Editing a nanobody against a DUF4123 domain-containing protein

The target was a DUF4123 domain-containing protein from Hyphomicrobiales: MNDTQAAEPIYAVVDTAQNPRLYGLVQSCSQAMCLFFGNVAEPLNRAAPYLVRIDRQEPLYKAWVEEGSDRNWGIFIRSGLPIEQLARRLRHFLQARLPDGMIVQFRFYDPRVFNAFIVTCSADELSAWFSGVAAYIVQRQGEPGYFDYGLHGGGLHDAGRPLQRLPG

The starting nanobody, numbered sequentially like the target, was: QVQLQESGGGLVQAGGSLRLSCAASGTTSNILVMGWYRQAPGKEREFVATIFSDGTTRYADSVKGRFTISRDNAKNTVYLQMNSLKPEDTAVYYCAVRLRDSYGGLYWGQGTQVTVSS

Predicted starting complex, target first:
Amino acid sequence: MNDTQAAEPIYAVVDTAQNPRLYGLVQSCSQAMCLFFGNVAEPLNRAAPYLVRIDRQEPLYKAWVEEGSDRNWGIFIRSGLPIEQLARRLRHFLQARLPDGMIVQFRFYDPRVFNAFIVTCSADELSAWFSGVAAYIVQRQGEPGYFDYGLHGGGLHDAGRPLQRLPG
Amino acid sequence: QVQLQESGGGLVQAGGSLRLSCAASGTTSNILVMGWYRQAPGKEREFVATIFSDGTTRYADSVKGRFTISRDNAKNTVYLQMNSLKPEDTAVYYCAVRLRDSYGGLYWGQGTQVTVSS
């Protein structure tokens, strides 16, 4: 019997600043990339966001299942892009321009930031955020489960009801 | 800097109505979207409604059909008409704005309490 439908990969953007175990868990993943551009030295590398291709057999996923719920460890992304291409796209969003012209880090990978921000996006902004991304899968603190944000007809669509388990 | 001041909160019986207002001041020439969020005790702040400068609106499912967001672009003021209020609408309501080309930079008000008694 052939399976003619394969799920697209699930990635996470892991905020290693949120828990001291996260850097080590990320370093044990077979497919992980620091989203900060260039070579990131200690100690900044231990607080950086990492893009990880989720593998259910790796310690990061297991730790997330056991203790990561409602801890703001990061967000999940469903995408068919290779990790390097997805990282390049996500790096574009790491910087925000403040009204005074100052450039600061945009912590879109914090679920609280993402949930508040994505509902403020115009159609053009949504087109950019979902280019190469099928879904952003994000927890809302104080609510059970995980919410899929997707693009439908140029508009932001969420599933309306949460998925009850960790993506991947 | 953008400064936000909410008003119109208070105590109301279930089934009643309230109208919230939020005026933006300071550097307001490029406000892209204005919105309302709320936070009940022990919970994370949640999205209620947004309205873009072109009049496009978005609502949380829990308030659709009961709440109406509107804005006056000349006054840089956003309103939230809340009808058919329920005890579960009890929360501190926060106004928020995002400026054009200000990715992730939300400005927040201080909040106004809404209490719905049964």

Every structure and outcome here reflects how a computer model saw the interface, and none was measured in a laboratory.

The first variant changed the nanobody's leucine 32 to tryptophan and arginine 58 to isoleucine. It scored far below the starting design, our first reference, and could not be placed reliably. In CDR2, Arg58 had hydrogen-bonded to the backbone of the target's Val119, which an isoleucine side chain cannot do, though the added bulk in CDR1 may also have mattered.

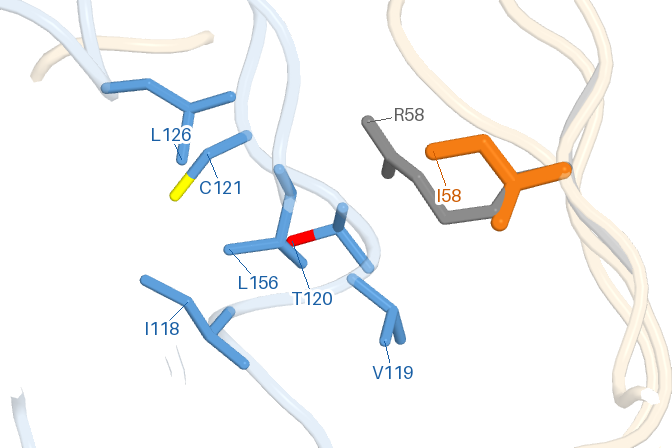
Arginine 58 to isoleucine, overlaid on the earlier pose near the target's Val119 and Leu156, with the old side chain gray, the new one orange and the target blue. Only one of the repeated predictions is pictured each time, with dashes for its possible hydrogen bonds; the text follows the consensus of the predictions, so the two can differ.

Next came leucine 32 to lysine and phenylalanine 52 to leucine, a pair predicted to be advantageous. Leu32 had only brushed the target's Glu125, whereas lysine formed a salt bridge with it. The smaller residue 52 kept the target's Ser122 but let go of Thr120 and Cys121. The charge pairing seemed the likelier benefit, and this variant became the reference.

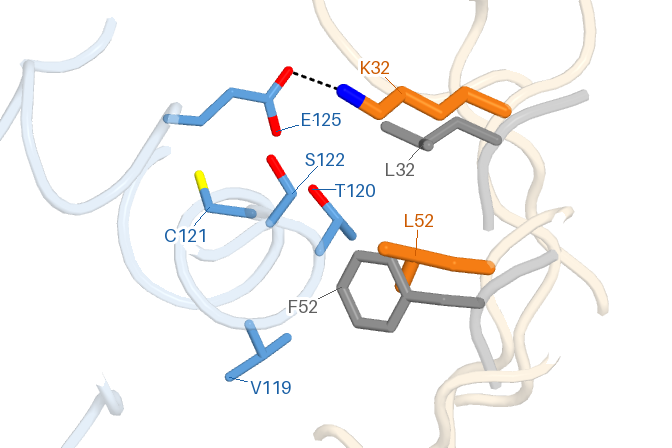
Phenylalanine 52 to leucine and leucine 32 to lysine, with the target's Thr120, Ser122 and Glu125.

In CDR3, arginine 98 to isoleucine with tyrosine 103 to asparagine scored far below the reference, leaving no dependable pose. Arg98 had hydrogen-bonded to the target's Thr120 and paired with its Glu125, while Tyr103 had rested against target Phe93, Phe106 and Phe117. Losing either the charge or the ring could have been responsible.

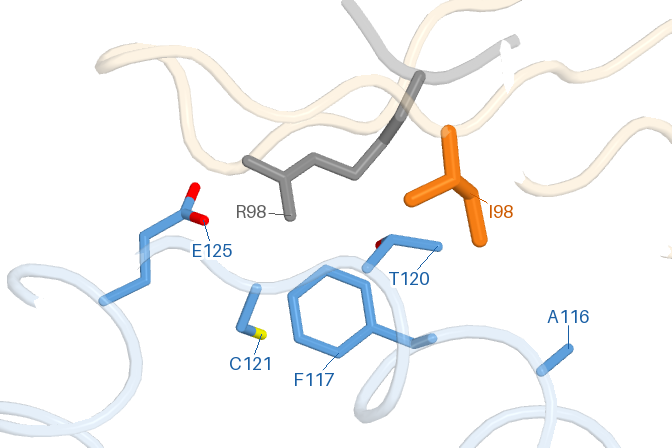
Arginine 98 to isoleucine, near the target's Phe117, Thr120 and Glu125.

Asparagine 30 to histidine, leucine 52 to isoleucine and arginine 98 to serine were together predicted to be severely damaging. Again the placement was uncertain. Asn30 had made no lasting contact and the edit at 52 was conservative, so suspicion fell on Ser98, short and uncharged.

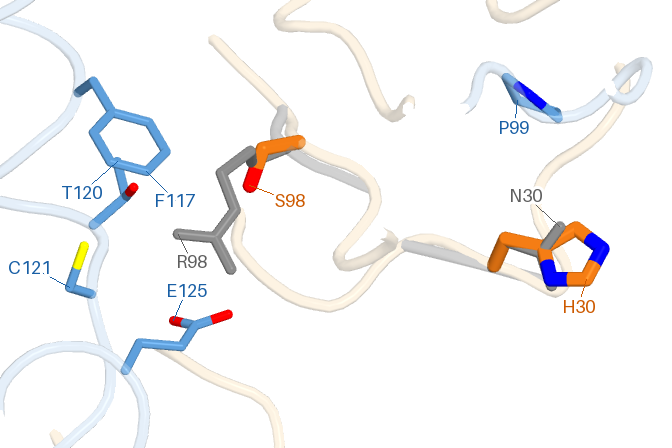
Arginine 98 to serine and asparagine 30 to histidine, overlaid on the earlier pose with the target's Pro99, Thr120 and Glu125.

With valine 33 to serine and tyrosine 103 to tryptophan, the design scored above the reference and replaced it. Ser33 stayed against the target's Thr120, and the binder's Leu52 and Arg98 now leaned on that threonine too. Yet Trp103 left the target's phenylalanines and merely skimmed its His92, Gln95 and Ala96, while hydrogen bonds disappeared elsewhere. The contacts explained the gain only partly.

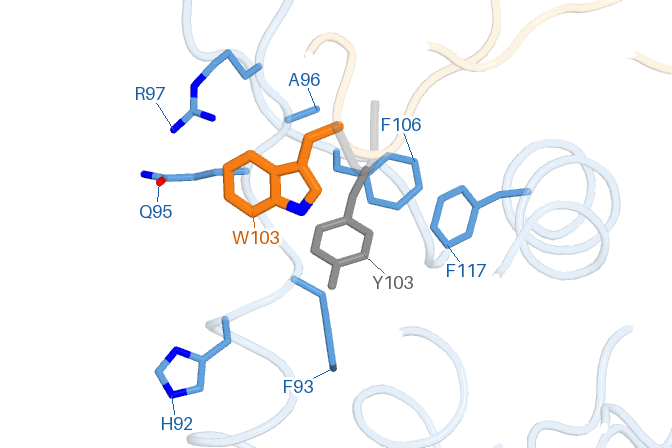
Tyrosine 103 to tryptophan, among the target's His92, Phe93, Gln95, Ala96 and Phe106.

Arginine 98 to threonine, serine 102 to glycine and leucine 106 to serine fell far below the reference, without a trustworthy pose. Besides the arginine's polar network, this removed Leu106's hydrophobic contact with the target's Ala116, and glycine may have loosened the loop.

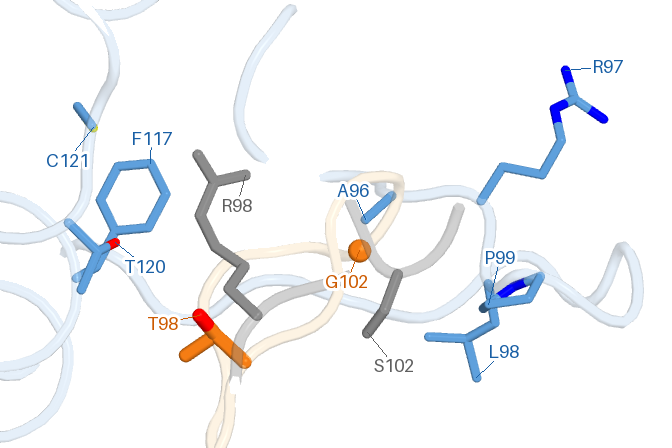
Arginine 98 to threonine and serine 102 to glycine, near the target's Arg97, Phe117 and Thr120.

What about threonine 50 to tryptophan with arginine 98 to lysine? The predicted damage was large. Lysine preserved the bonds to the target's Thr120 and Glu125 but lost the packing against Phe117 and Thr120. Trp50 settled on that threonine, and the binder shifted, pulling its Ser33 and Leu52 away. Either crowding or the loss of arginine's flat guanidinium group might explain it.

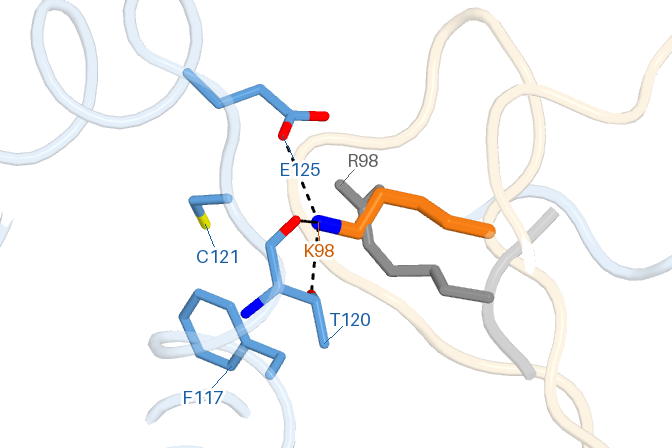
Arginine 98 to lysine, with the target's Phe117, Thr120 and Glu125.

Threonine 50 to aspartate and serine 102 to proline also scored far below the reference, and the model found no convincing arrangement. The old residues had only grazed the target's Val119 and Arg97, respectively. A charge beside valine, or a kink in CDR3, could have been costly.

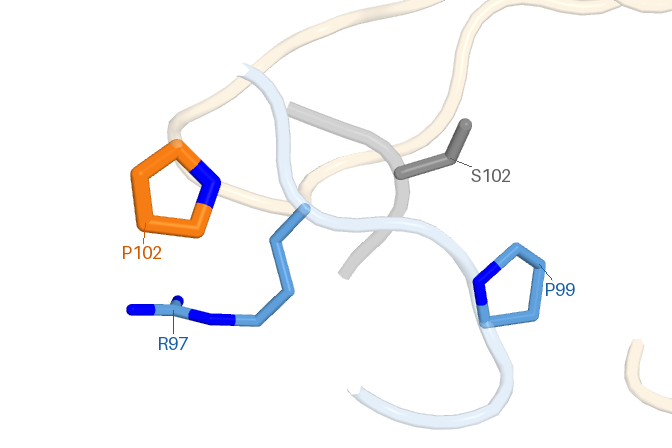
Serine 102 to proline, overlaid on the earlier pose near the target's Arg97 and Pro99.

Leucine 52 to tryptophan with aspartate 101 to methionine was predicted to be highly damaging. Both kept their target neighbours, Thr120 and, faintly, Arg97. However, the binder's Ser33 lost Thr120, and its Arg58 lost a hydrogen bond to the target's Cys121 backbone. The large ring may have disturbed this tight patch.

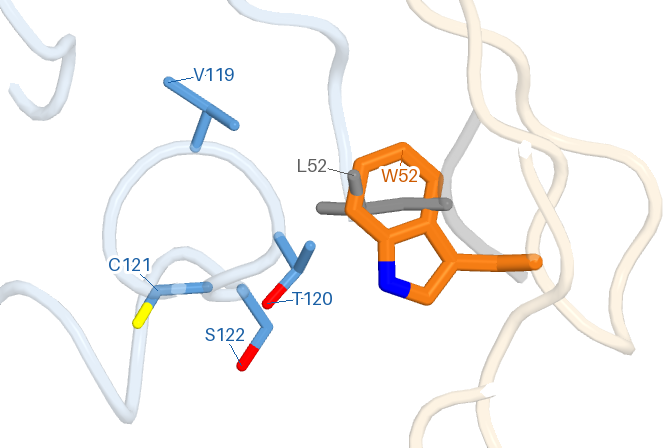
Leucine 52 to tryptophan, beside the target's Val119, Thr120, Cys121 and Ser122.

Serine 33 to valine, leucine 52 to phenylalanine and tryptophan 103 to methionine scored below the reference. Val33 still met the target's Thr120, Phe52 regained its Cys121 and Ser122, and Met103 lay against its Phe93 and Ala96. The broader contact gave no explanation for the decline.

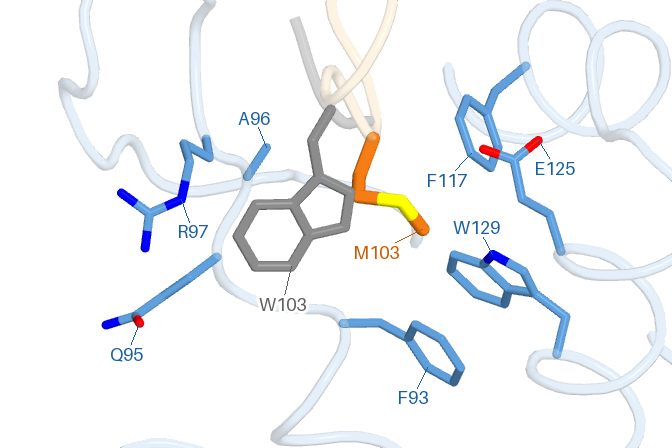
Tryptophan 103 to methionine, near the target's Phe93, Ala96 and Phe117.

Then came serine 102 to glutamate, tryptophan 103 to tyrosine and glycine 104 to proline, which scored above the reference. Light touches became firm ones. Glu102 lay along the target's Arg97, and Tyr103 made a backbone-to-backbone hydrogen bond with that strand residue while resting on target Leu98. Pro104 nestled against the target's Ala96, Phe106 and Phe117, plausibly supplying both hydrophobic surface and stiffness. All three edits were carried into the new reference.

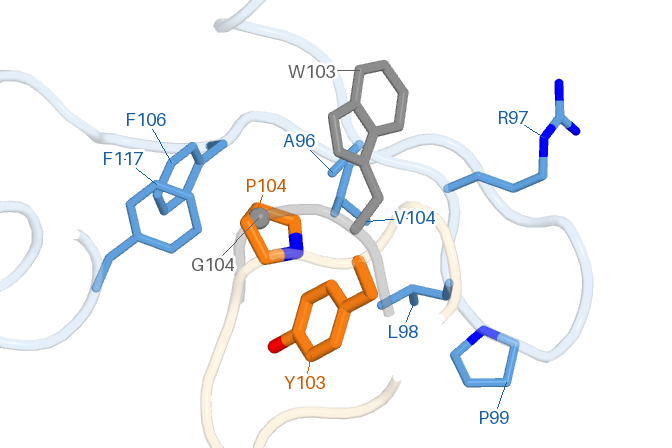
Tryptophan 103 to tyrosine and glycine 104 to proline, with the target's Ala96, Arg97, Leu98, Phe106 and Phe117.

Lysine 32 to leucine with threonine 56 to isoleucine landed far below it. Lys32 had bonded to the target's Ser122 and Glu125. Now the nanobody docked differently, with Leu32 loosely near target Tyr23, Gln27 and Asn45. Residue 56 made no stable contact either way, suggesting that the lysine had helped hold this version in place.

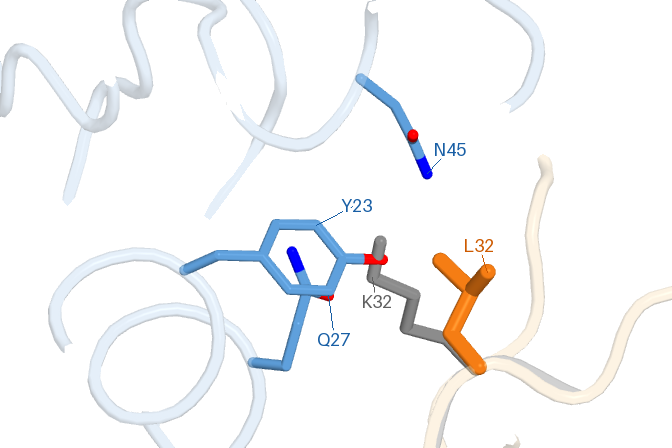
Lysine 32 to leucine in superimposed designs, with the target's Tyr23, Gln27 and Asn45.

Leucine 52 to methionine, arginine 58 to tyrosine and tyrosine 107 to histidine were predicted to do heavy damage. The binder moved, putting Met52 on the target's Gly24 and Tyr58 on its Leu25 and Pro59, while His107 lost a faint touch with target Pro99. Losing Arg58's hydrogen bonds to the target's Val119 and Cys121 backbone was a plausible cause.

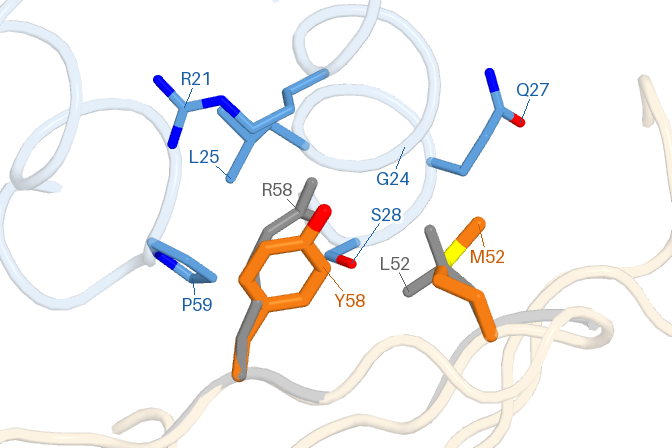
Arginine 58 to tyrosine and leucine 52 to methionine in superimposed designs, with the target's Gly24, Leu25 and Pro59.

Aspartate 101 to glutamate and leucine 106 to valine scored far below the reference. Residue 101 remained marginal, near the target's Pro99. Valine, a carbon shorter than leucine, scarcely reached the target's Ala116, so even a modest retreat from that helix may have mattered.

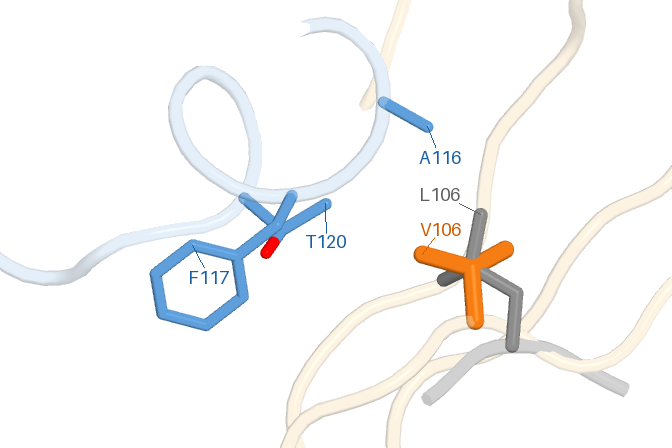
Leucine 106 to valine, near the target's Ala116, Phe117 and Thr120.

Glutamate 102 to tryptophan, tyrosine 103 to phenylalanine and proline 104 to phenylalanine were predicted to be tolerated, scoring about level with the reference, which stayed. Trp102 moved to the target's Asp124, Glu125 and Ala128, Phe103 kept target Leu98, and Phe104 spread across the aromatic patch to target Trp129. Those gains may have been offset by losing the backbone bond to target Arg97, the binder's Lys32 salt bridge and its Arg98 contact with target Phe117.

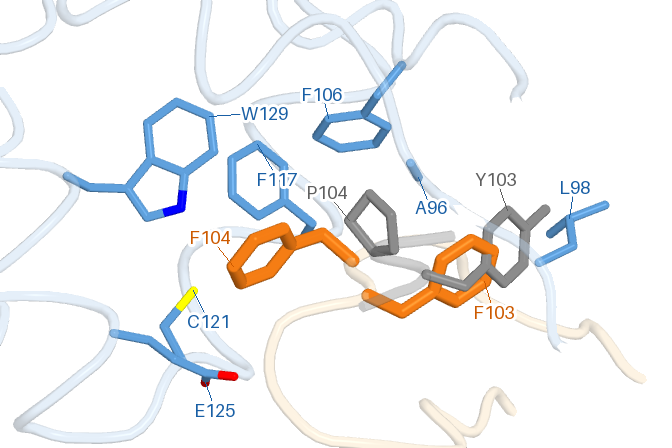
Proline 104 to phenylalanine and tyrosine 103 to phenylalanine, with the target's Leu98, Phe106, Phe117 and Trp129.

Tyrosine 103 to serine with leucine 106 to valine dropped far below the reference. Serine kept the backbone bond to the target's Arg97 but lost its Leu98, and Val106 had no persistent partner. The backbone bond was apparently insufficient without the surrounding hydrophobic contacts.

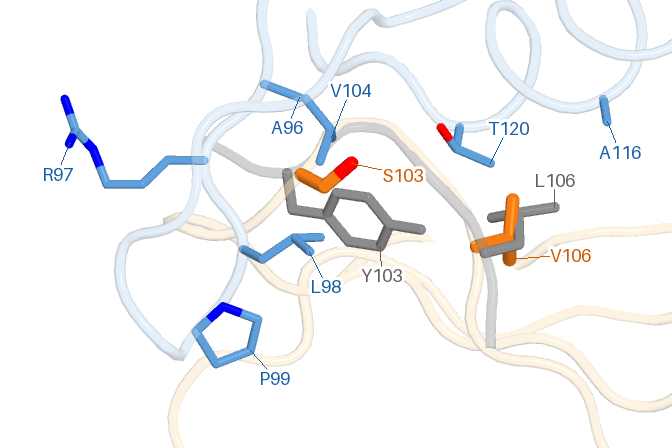
Tyrosine 103 to serine and leucine 106 to valine, with the target's Arg97, Leu98 and Ala116.

Lysine 32 to tyrosine and arginine 98 to threonine were predicted to be strongly damaging, and no credible pose emerged. Both positive partners of the target's Glu125 were gone, which probably left that site poorly matched.

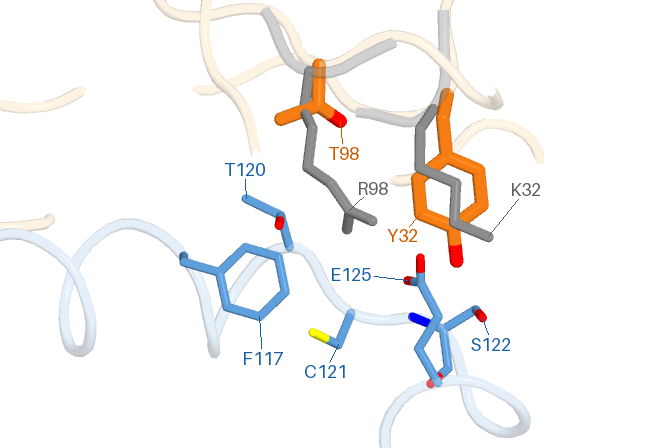
Lysine 32 to tyrosine and arginine 98 to threonine, overlaid on the earlier pose with the target's Thr120, Ser122 and Glu125.

The best design was therefore the standing reference, with Lys32, Ser33, Leu52, Glu102 and Pro104 new and Tyr103 restored. It scored far above the start, with a confidently predicted interface: QVQLQESGGGLVQAGGSLRLSCAASGTTSNIKSMGWYRQAPGKEREFVATILSDGTTRYADSVKGRFTISRDNAKNTVYLQMNSLKPEDTAVYYCAVRLRDEYPGLYWGQGTQVTVSS

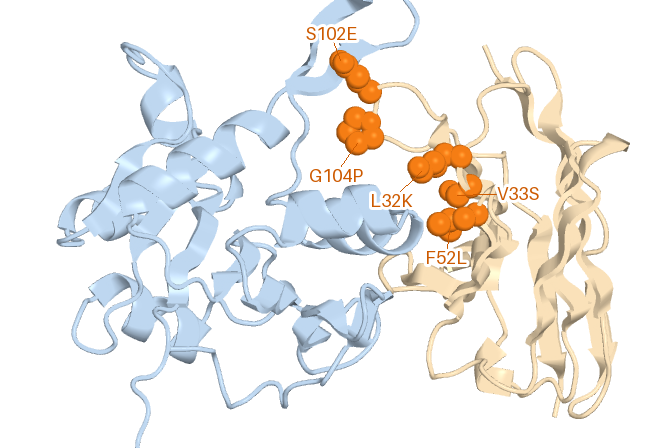
The final complex, with the target pale blue, the binder pale orange and the side chains that differ from the start as orange spheres.

What did this target want? Because edits came in groups, individual roles remained inferences. The predictions favored positive charge facing the target's Glu125, from binder Lys32 and especially Arg98, and binder Arg58 hydrogen-bonding to the target backbone at Val119 and Cys121. Around the target's Thr120, they favored a compact Ser33 and Leu52 on the binder. The framework's Tyr37 and Phe47, never edited, covered target Ala116 and Val119.

In CDR3, the predictions favored Glu102 along the target's Arg97, an aromatic residue at 103, a hydrophobic ring at 104 against target Phe106 and Phe117, and a full-length leucine at 106 against target Ala116. They argued against replacing either arginine, shortening binder residue 106, putting small polar residues at 103, or crowding positions 50 and 52 with tryptophan.